# An antibody against the helices and strand of a PTS EIIA protein

The surface this antibody covers runs across two helices, through a short loop and onto a strand, mixing charged side chains with hydrophobic ones. It belongs to a PTS EIIA type-4 domain-containing protein from Loigolactobacillus. All structures and outcomes here come from computation, with no measured affinities behind them.

The target sequence: MNVGIVVVAHTKEMAVGLAKTLQHIAPQLSVTAAGGDSKNNVGTSMARIETAFKANLATELMVFYDFGSARRNIELAAAFGEKNVYIYDAAFTEGACRAATMLQAGKPQQEINQALQKLMIKAQQ

The starting antibody Fv: VH: QVELVQSGAEVKKPGESLKISCKGSGYISSNDSIGWVRQAPGKGLEWMGIITLSYSVTRYSPSFQGQVTISADKSISTAYLQWSSLKASDTAMYYCARKVQRFGEKLSIYWGQGTLVTVSS VL: DIALTQPASVSGSPGQSITISCTGTSSNIGGYYGVSWYQQHPGKAPKLMIYENSERASGVSNRFSGSKSGNTASLTISGLQAEDEADYYCSSRDGSLDARVFGGGTKLTVL

Folding the sequences together gives this model.
């Protein structure tokens, strides 16, 4: 299975910063980022998220996001695209780092999903 | 088991309106979408547009923008394709298709059975 | 007005391999958009065979394979069988149209 990570944040700097960290943790993974609205203000952009999905080399995308208001644009980008998109309601930084570490170690996605259960801080709503 | 059931065949005259439906069964996630595809008699497939059921956000092929309306009623898991004034050139088979995504599984696209629309004077 | 170019027809004998080409532009196949291939038997809805250039859809025989180089995608069917006789369509998103496009279709005849 060809799995990559996409990080979505309300500022460009936050998304790019986490993506750099994840790429260091997992040199062999495709990691892409989307952050900020279309004018680089605080927010998200469906178009930027679509670009990050497209630019990722993987066909299976694990998506981590900072705030719940990002979820609508992530879902829309996934719905209009043709890659398999898995949206994780996990702690943004810790969840993405754990996933990257486990993917780099060759762990199966089921094991990663189990490990992330303790980090699913957004799943309550 | 995912199924897409389309409304029945239609015989119409030019100038008449029409709304055809595509009803999904099974679980439909918030990031799923339904696309519409046209196939004129003896011709190839043409992508018309797509709608998300959860948000009713649409995208249209430039060739069909302003020519049809794609809509949805998420309470009954149904997407619609609508014309305000049919033309003879709208005679075609119309398919809906839904992308289904599950963890660890290969991509699946489920197709409705098609709705034949015949527009003749 | 962007369409993907396919040959109108191809033919082969049982057991042979055939290849169907699909040529586009840098705004679709030549970019980073995945190419999909659909099979359609007469009177039936299309069936997804290949997506993301080379991934087989669920339940599709390994006799079907896909590839892409530059602006051209290819569907190869090895070990040709009578039931492979159908119309085949390639498809890709197009960035300049912000839409999906199909090829014109190829009729495969098994002789």
């Amino acid at each position: 299975m060809n799995v990559g990570i996409v990080v979505v944040a309300h500022t460009k700097e936050m998304a790019v910063g986490l993506a750099k960290t994840l790429q260091h943790i997992a040199p062999q993974l495709s990691v892409t980022a989307a952050g900020g609205d279309s004018k680089n203000n605080v927010g998200t952009s469906m178009a930027r998220i679509e670009t990050a999905f497209k630019a990722n080399l993987a066909t299976e995308l694990m998506v981590f996001y900072d705030f719940g208001s990002a979820r609508r644009n992530i879902e829309l980008a996934a719905a209009f695209g043709e890659k398999n998109v898995y949206i994780y309601d996990a702690a943004f930084t810790e969840g993405a780092c754990r996933a990257a570490t486990m993917l780099q170690a060759g762990k199966p996605q089921q094991e990663i999903n189990q490990a992330l259960q303790k980090l699913m801080i957004k799943a309550q709503q | 088991q995912v199924e897409l059931v389309q409304s029945g065949a239609e015989v119409k005259k030019p100038g008449e309106s029409l709304k055809i439906s595509c009803k999904g069964s099974g679980y439909i996630s918030s990031n799923d979408s339904i696309g519409w595809v046209r196939q004129a008699p003896g011709k190839g497939l043409e992508w018309m547009g797509i709608i998300t059921l959860s948000y009713s956000v649409t995208r249209y092929s430039p060739s069909f923008q302003g020519q049809v309306t794609i809509s949805a009623d998420k309470s009954i898991s149904t997407a619609y394709l609508q014309w305000s004034s049919l033309k003879a050139s709208d005679t075609a088979m119309y398919y809906c298709a839904r992308k289904v995504q599950r963890f660890g599984e290969k991509l699946s696209i489920y197709w409705g059975q098609g709705t034949l629309v015949t527009v003749s004077s | 007005d962007i369409a993907l170019t396919q040959p109108a027809s191809v033919s082969g004998s049982p057991g042979q391999s055939i290849t169907i080409s699909c040529t586009g532009t840098s705004s679709n196949i030549g970019g980073y958009y995945g190419v999909s291939w659909y099979q359609q038997h007469p009177g039936k809805a299309p069936k997804l065979m290949i997506y993301e250039n080379s991934e087989r859809a669920s339940g599709v025989s390994n006799r079907f394979s896909g590839s892409k180089s530059g602006n051209t995608a290819s569907l190869t069917i090895s070990g040709l069988q009578a039931e492979d006789e159908a119309d085949y369509y390639c498809s890709s998103r197009d960035g300049s149209l912000d839409a999906r496009v199909f090829g014109g279709g190829t009729k495969l005849t098994v002789l």

Numbering is sequential along each chain and follows no antibody scheme. Binder residues carry VH or VL, for the heavy and light variable domains, and all other residues are the target's. Each round is compared with the parent sequence, the best design up to that point.

## The helical face and adjoining loop

Would VH T52M with R59V be a step backward for this binder? Yes, predicted binding worsens sharply. In the parent, VH Thr52 rests against Leu76 and Phe80, while VH Arg59 touches Phe80 and forms a salt bridge with Glu50. The variant cannot be placed reliably, so its contacts offer no explanation.

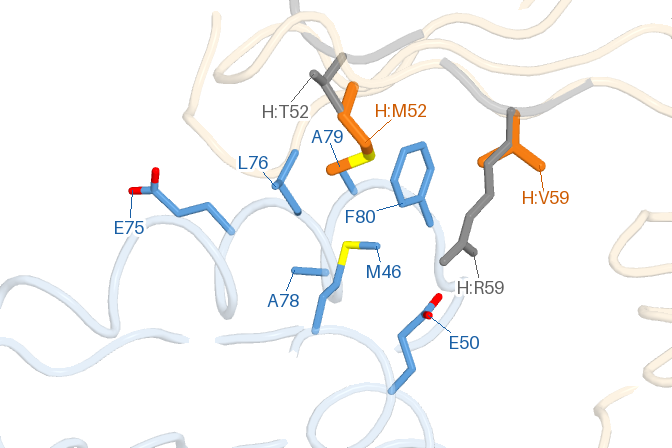
VH T52M and R59V overlaid on the parent's pose near Glu50, Leu76 and Phe80, with old side chains gray, new ones orange and target residues blue. Each close-up shows one of several predicted models, with close polar atoms joined by dashes; only those that persist from model to model count as bonds in the text.

After VH R59Q with VL G34I and R100K, does the binder attach better than before? Yes, it is predicted to, and this becomes the parent sequence. VH Gln59 gives up the Glu50 salt bridge but hydrogen-bonds to Arg72 and lies against Leu76 and Phe80. VL Ile34 leans on Glu82, and VL Lys100 meets Phe80 where arginine paired with Glu82. Broader nonpolar contact may outweigh the lost charge pairs.

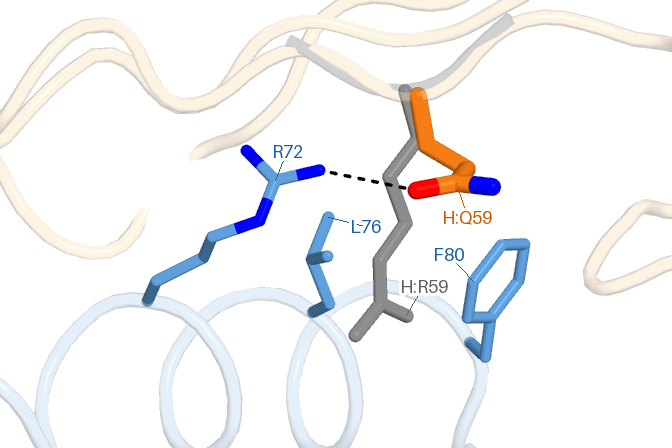
VH R59Q beside Arg72, Leu76 and Phe80, with the old binder overlaid on the new pose.

With VH K99Y plus VL R93I and D98L, is binding tightened or loosened? Greatly loosened, by the look of the prediction. The edits remove VH Lys99's hydrogen bonds to the backbone of Ala78, Ala79 and Gly81, along with VL Arg93's salt bridge to Glu50, and replace VL Asp98 beside Met46. Those polar anchors may matter, but no trustworthy pose emerges to inspect.

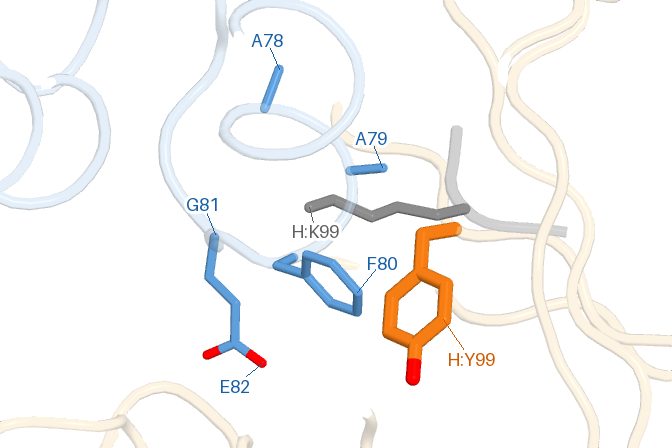
VH K99Y overlaid on the parent's pose near Ala78, Ala79 and Gly81.

Before VH S54Y and Q59R with VL I34G go on the order sheet, do they hurt binding? No, they are predicted to help, and all three carry forward. VH Ser54 offered a hydrogen bond to Glu75, whereas tyrosine spreads across Arg71, Glu75 and Gln124. A flat ring plausibly suits the carbon stems of these long polar side chains. The other edits restore starting residues, giving up the Arg72 hydrogen bond and most of VL Ile34's contact with Glu82, so the ring's contribution is not isolated.

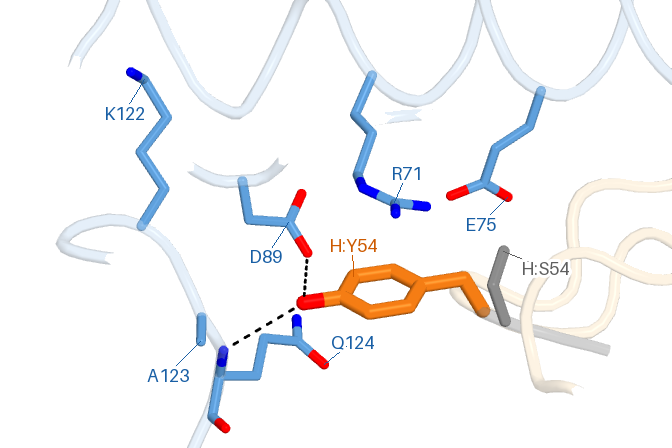
VH S54Y beside Arg71, Glu75 and Gln124.

Would VH Y54D with R102S set the binder back? Yes, modelled binding worsens. VH Asp54 gains a salt bridge with Arg71, but it loses the ring's packing and brings a negative charge close to Glu75, probably a poor exchange. VH Ser102 keeps the backbone hydrogen bond to Tyr86 and adds one to Asn84.

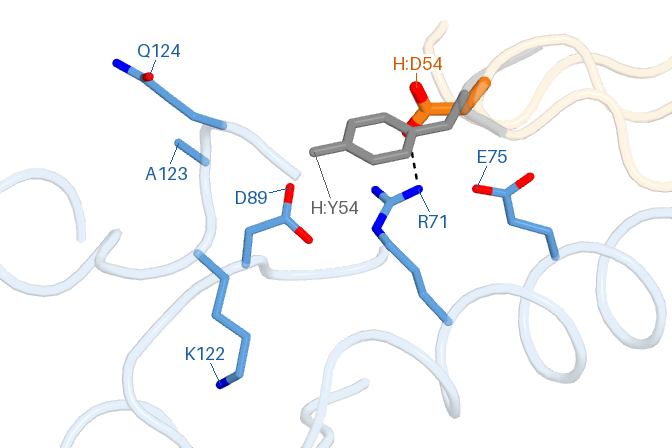
VH Y54D beside Arg71 and Glu75.

Does the binder hold on better after VH N31W and V57Y with VL D98W? No, it is expected to hold far less well. VH Trp31 loses asparagine's hydrogen bond to Arg71 and finds no stable partner. VH Tyr57 adds contact with Glu75 and VL Trp98 reaches Met46, but VH Tyr54, Tyr55 and Arg59 each lose a helix contact. The added bulk may be displacing its neighbours.

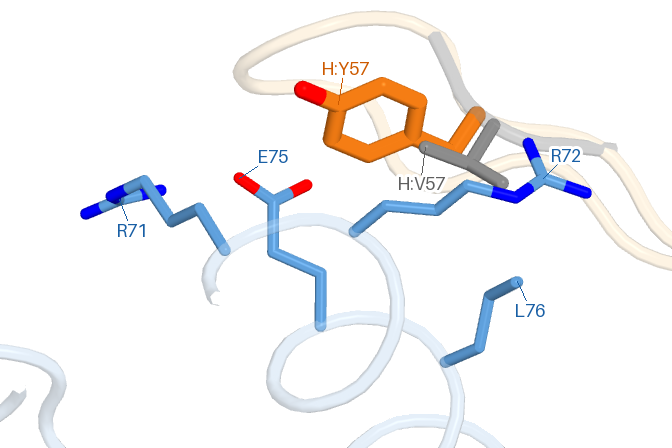
VH V57Y beside Arg72, Glu75 and Leu76.

Do VH R59F and K99L with VL K100Y tighten or loosen binding? They loosen it considerably in the model. VH Phe59 adds Met46 to its contacts, and VL Tyr100 stays on Phe80. VH Leu99 touches Ala79 but cannot donate lysine's hydrogen bonds to the Ala78 and Gly81 backbone. Exposed carbonyls at a helix end generally welcome a positive amine, so that loss is a plausible cause.

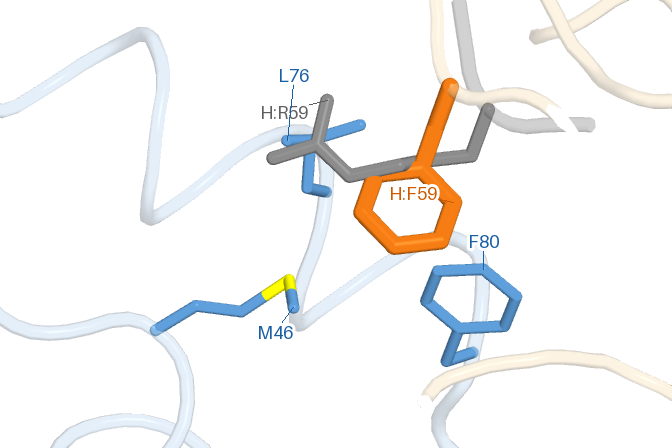
VH R59F beside Met46, Leu76 and Phe80.

If we order VH Y54W with L107K, does binding suffer? Yes, predicted binding falls. VH Trp54 keeps Arg71 and Glu75 but misses Gln124, while VH Lys107 replaces leucine's packing against Glu82 with a salt bridge. The larger ring may fit less neatly, or the new charge pair may not repay the cost of shedding water.

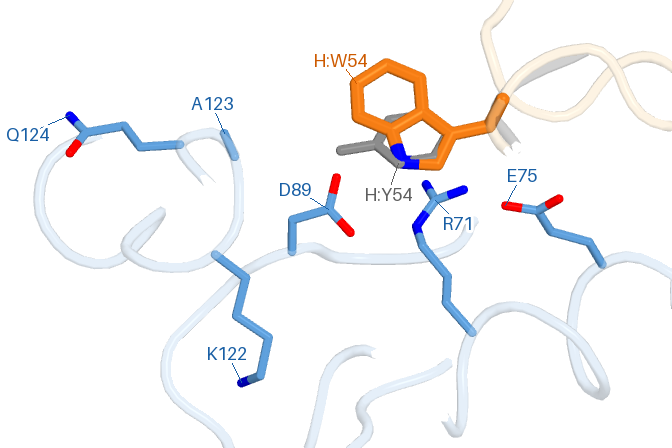
VH Y54W near Arg71, Glu75 and Gln124.

## The strand and the light-chain side

Would VH F103P with VL G34S be a step backward? No, the prediction is more like standing still, and the parent stays. VH Phe103 touches Val3, Tyr86 and Gln109 and makes a backbone hydrogen bond to Tyr86. Proline keeps only the Tyr86 packing, and VL Ser34 grazes Glu82 as glycine did. The contacts do not explain why the losses cost so little.

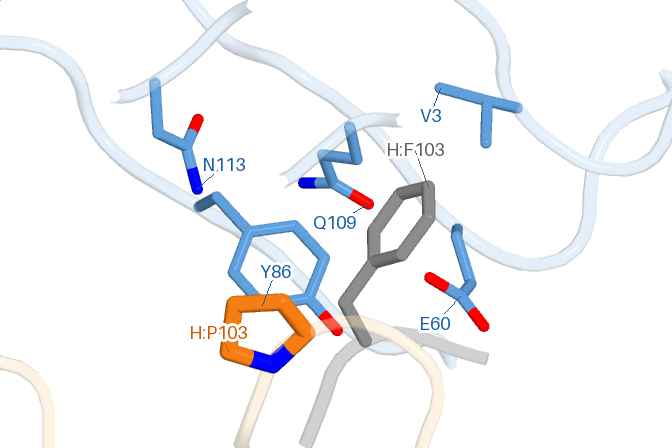
VH F103P near Val3, Tyr86 and Gln109.

After VL S36Y and R93F, is the binder better attached? No, its computed attachment is much weaker. VL Tyr36 swaps a hydrogen bond to Glu82 for packing, and VL Phe93 stays against Phe80 but loses the Glu50 salt bridge. Both glutamates give up a polar partner, for which a ring seems a poor substitute.

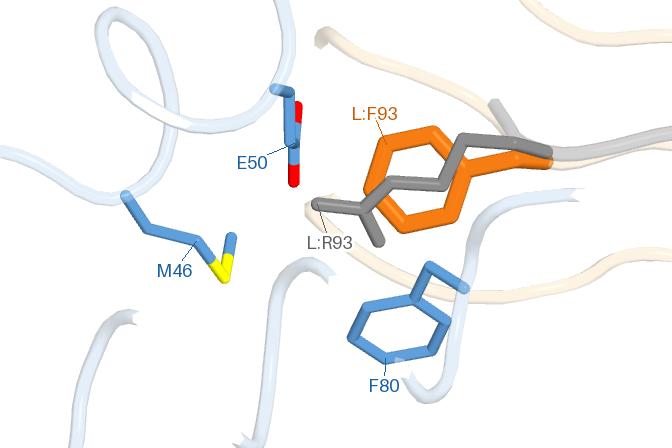
VL R93F near Met46, Glu50 and Phe80.

With VL R93Y and K100R, is the grip tighter or looser? Looser, going by the model. VL Tyr93 also retains Phe80 and drops the Glu50 salt bridge. VL Arg100 trades its Phe80 packing for a hydrogen bond to that residue's backbone and a salt bridge with Glu82, which apparently cannot make up the difference.

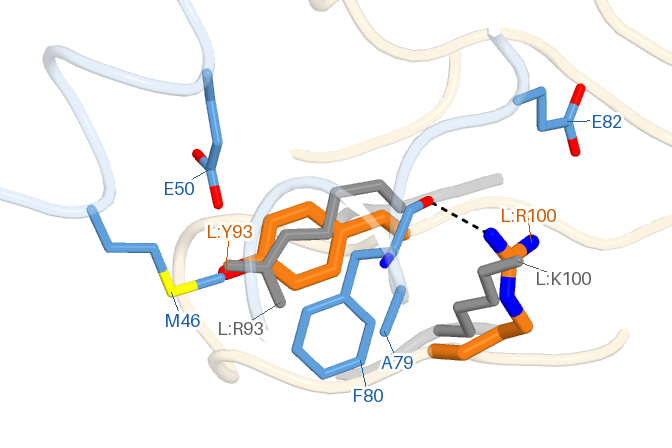
VL R93Y and K100R near Glu50, Phe80 and Glu82.

Is there any harm in ordering VH Y54F and Q101N with VL G34N? No, the set is predicted to be essentially neutral, and the parent is kept. VH Phe54 still covers Arg71 and Glu75, suggesting that tyrosine's hydroxyl is dispensable. VH Asn101 packs less than glutamine but preserves the hydrogen bond to Val85's backbone. VL Asn34 bonds to Lys54, which loses its salt bridge with VL Glu52.

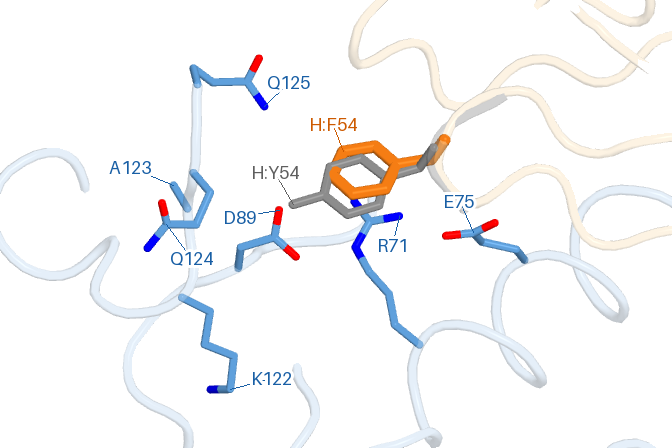
VH Y54F beside Arg71 and Glu75.

Would VL Y32G with E52Q move the binder backward? No, it is a predicted step forward and becomes the parent sequence. VL Glu52 pairs with Lys54 but also sits close to the negative Glu82. Glutamine keeps the Glu82 packing and backbone hydrogen bond without the charge, probably relieving repulsion. VL Gly32 largely lets go of Lys54, which VL Gly31 and VL Tyr33 pick up. Either edit could be responsible.

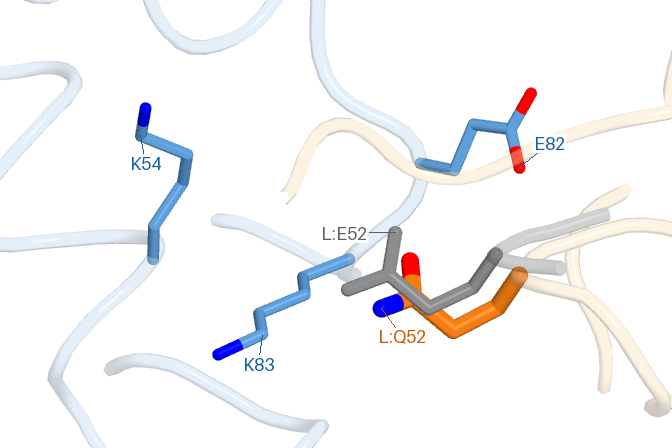
VL E52Q near Lys54, Glu82 and Lys83.

Do VL Y33H, V35I and A99R leave the binder better attached? No, modelled binding is about as before, so none is kept. VL His33 lies against Lys54 as tyrosine did. VL Ile35 and VL Arg99, like their predecessors, only brush Glu82 and Phe80 respectively, so the target sees little change.

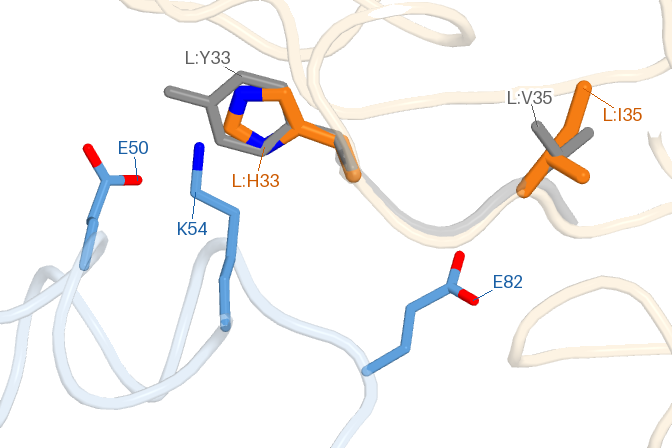
VL Y33H and V35I near Glu50, Lys54 and Glu82.

With VH R102H plus VL G31I and Q52L, is binding tightened or loosened? Seemingly neither in the prediction, and the parent stands. VH His102 and VL Ile31 keep their hydrogen bonds to Tyr86 and Lys54 respectively, likely because these use the binder's backbone. VL Leu52 holds Glu82 and adds Thr59 and Lys83, consistent with this site accepting different uncharged residues.

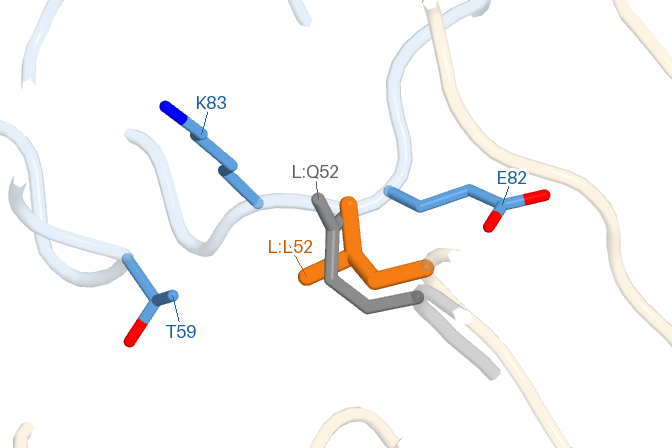
VL Q52L beside Thr59, Glu82 and Lys83.

## Around the target's Arg71 and Glu75

Before VH Y54S and VL R93Y go on an order, do they hurt? Yes, predicted binding suffers badly. The parent's VH Tyr54 covers Arg71 and Glu75, and its VL Arg93 holds Glu50 and Phe80. Neither replacement keeps a lasting contact, so the binder appears to lose its footing in two places at once.

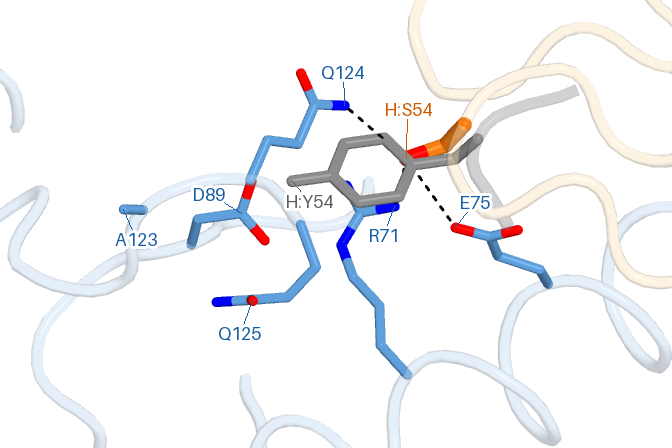
VH Y54S near Arg71 and Glu75.

Would VH S30G with N31L be a backward step? Yes, computed binding worsens. VH position 30 has no consistent contact either way. VH Asn31 only skims Arg71, whereas leucine reaches Glu75, Ala78 and Ile87, and VH Thr52 comes off Leu76. The new packing may disturb the old, though the contacts leave the cause uncertain.

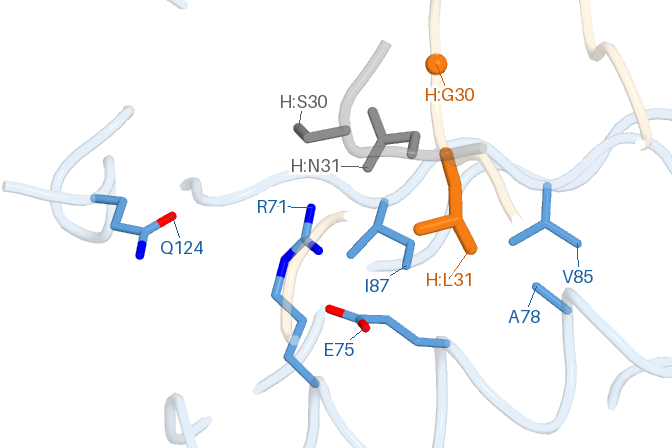
VH S30G and N31L near Arg71, Glu75, Ala78 and Ile87.

## The whole interface

The best design is the one from the VL Y32G and E52Q round, predicted to bind far better than the start and modelled with confidence. It also carries VH S54Y and VL R100K.

Its sequence: VH: QVELVQSGAEVKKPGESLKISCKGSGYISSNDSIGWVRQAPGKGLEWMGIITLYYSVTRYSPSFQGQVTISADKSISTAYLQWSSLKASDTAMYYCARKVQRFGEKLSIYWGQGTLVTVSS VL: DIALTQPASVSGSPGQSITISCTGTSSNIGGGYGVSWYQQHPGKAPKLMIYQNSERASGVSNRFSGSKSGNTASLTISGLQAEDEADYYCSSRDGSLDAKVFGGGTKLTVL

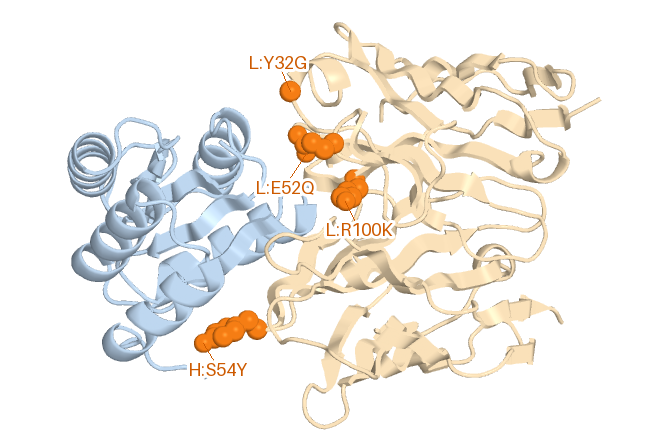
The final complex, with the target pale blue, the binder pale orange and side chains that differ from the start as orange spheres.

Since every round combines edits, the preferences at single positions are inferences. The predictions favor arginine at VL 93, pairing with Glu50 while lying against Phe80, and lysine at VH 99, bonding to the backbone at Ala78, Ala79 and Gly81. Every variant that replaces either fares worse.

On the helix, they favor a single aromatic ring at VH 54, tyrosine or phenylalanine, over Arg71 and Glu75. VH Thr52, Tyr55, Val57 and Arg59, together with VL Lys100, extend the coverage to Leu76 and Phe80. Beside Glu82, they favor an uncharged residue at VL 52. Along the strand, VH 101 to 103 make several contacts through backbone atoms and tolerate some variety.

The predictions argue against placing acids beside Glu75 or Glu82, adding several bulky rings at once, and trading the polar anchors for hydrophobic contact.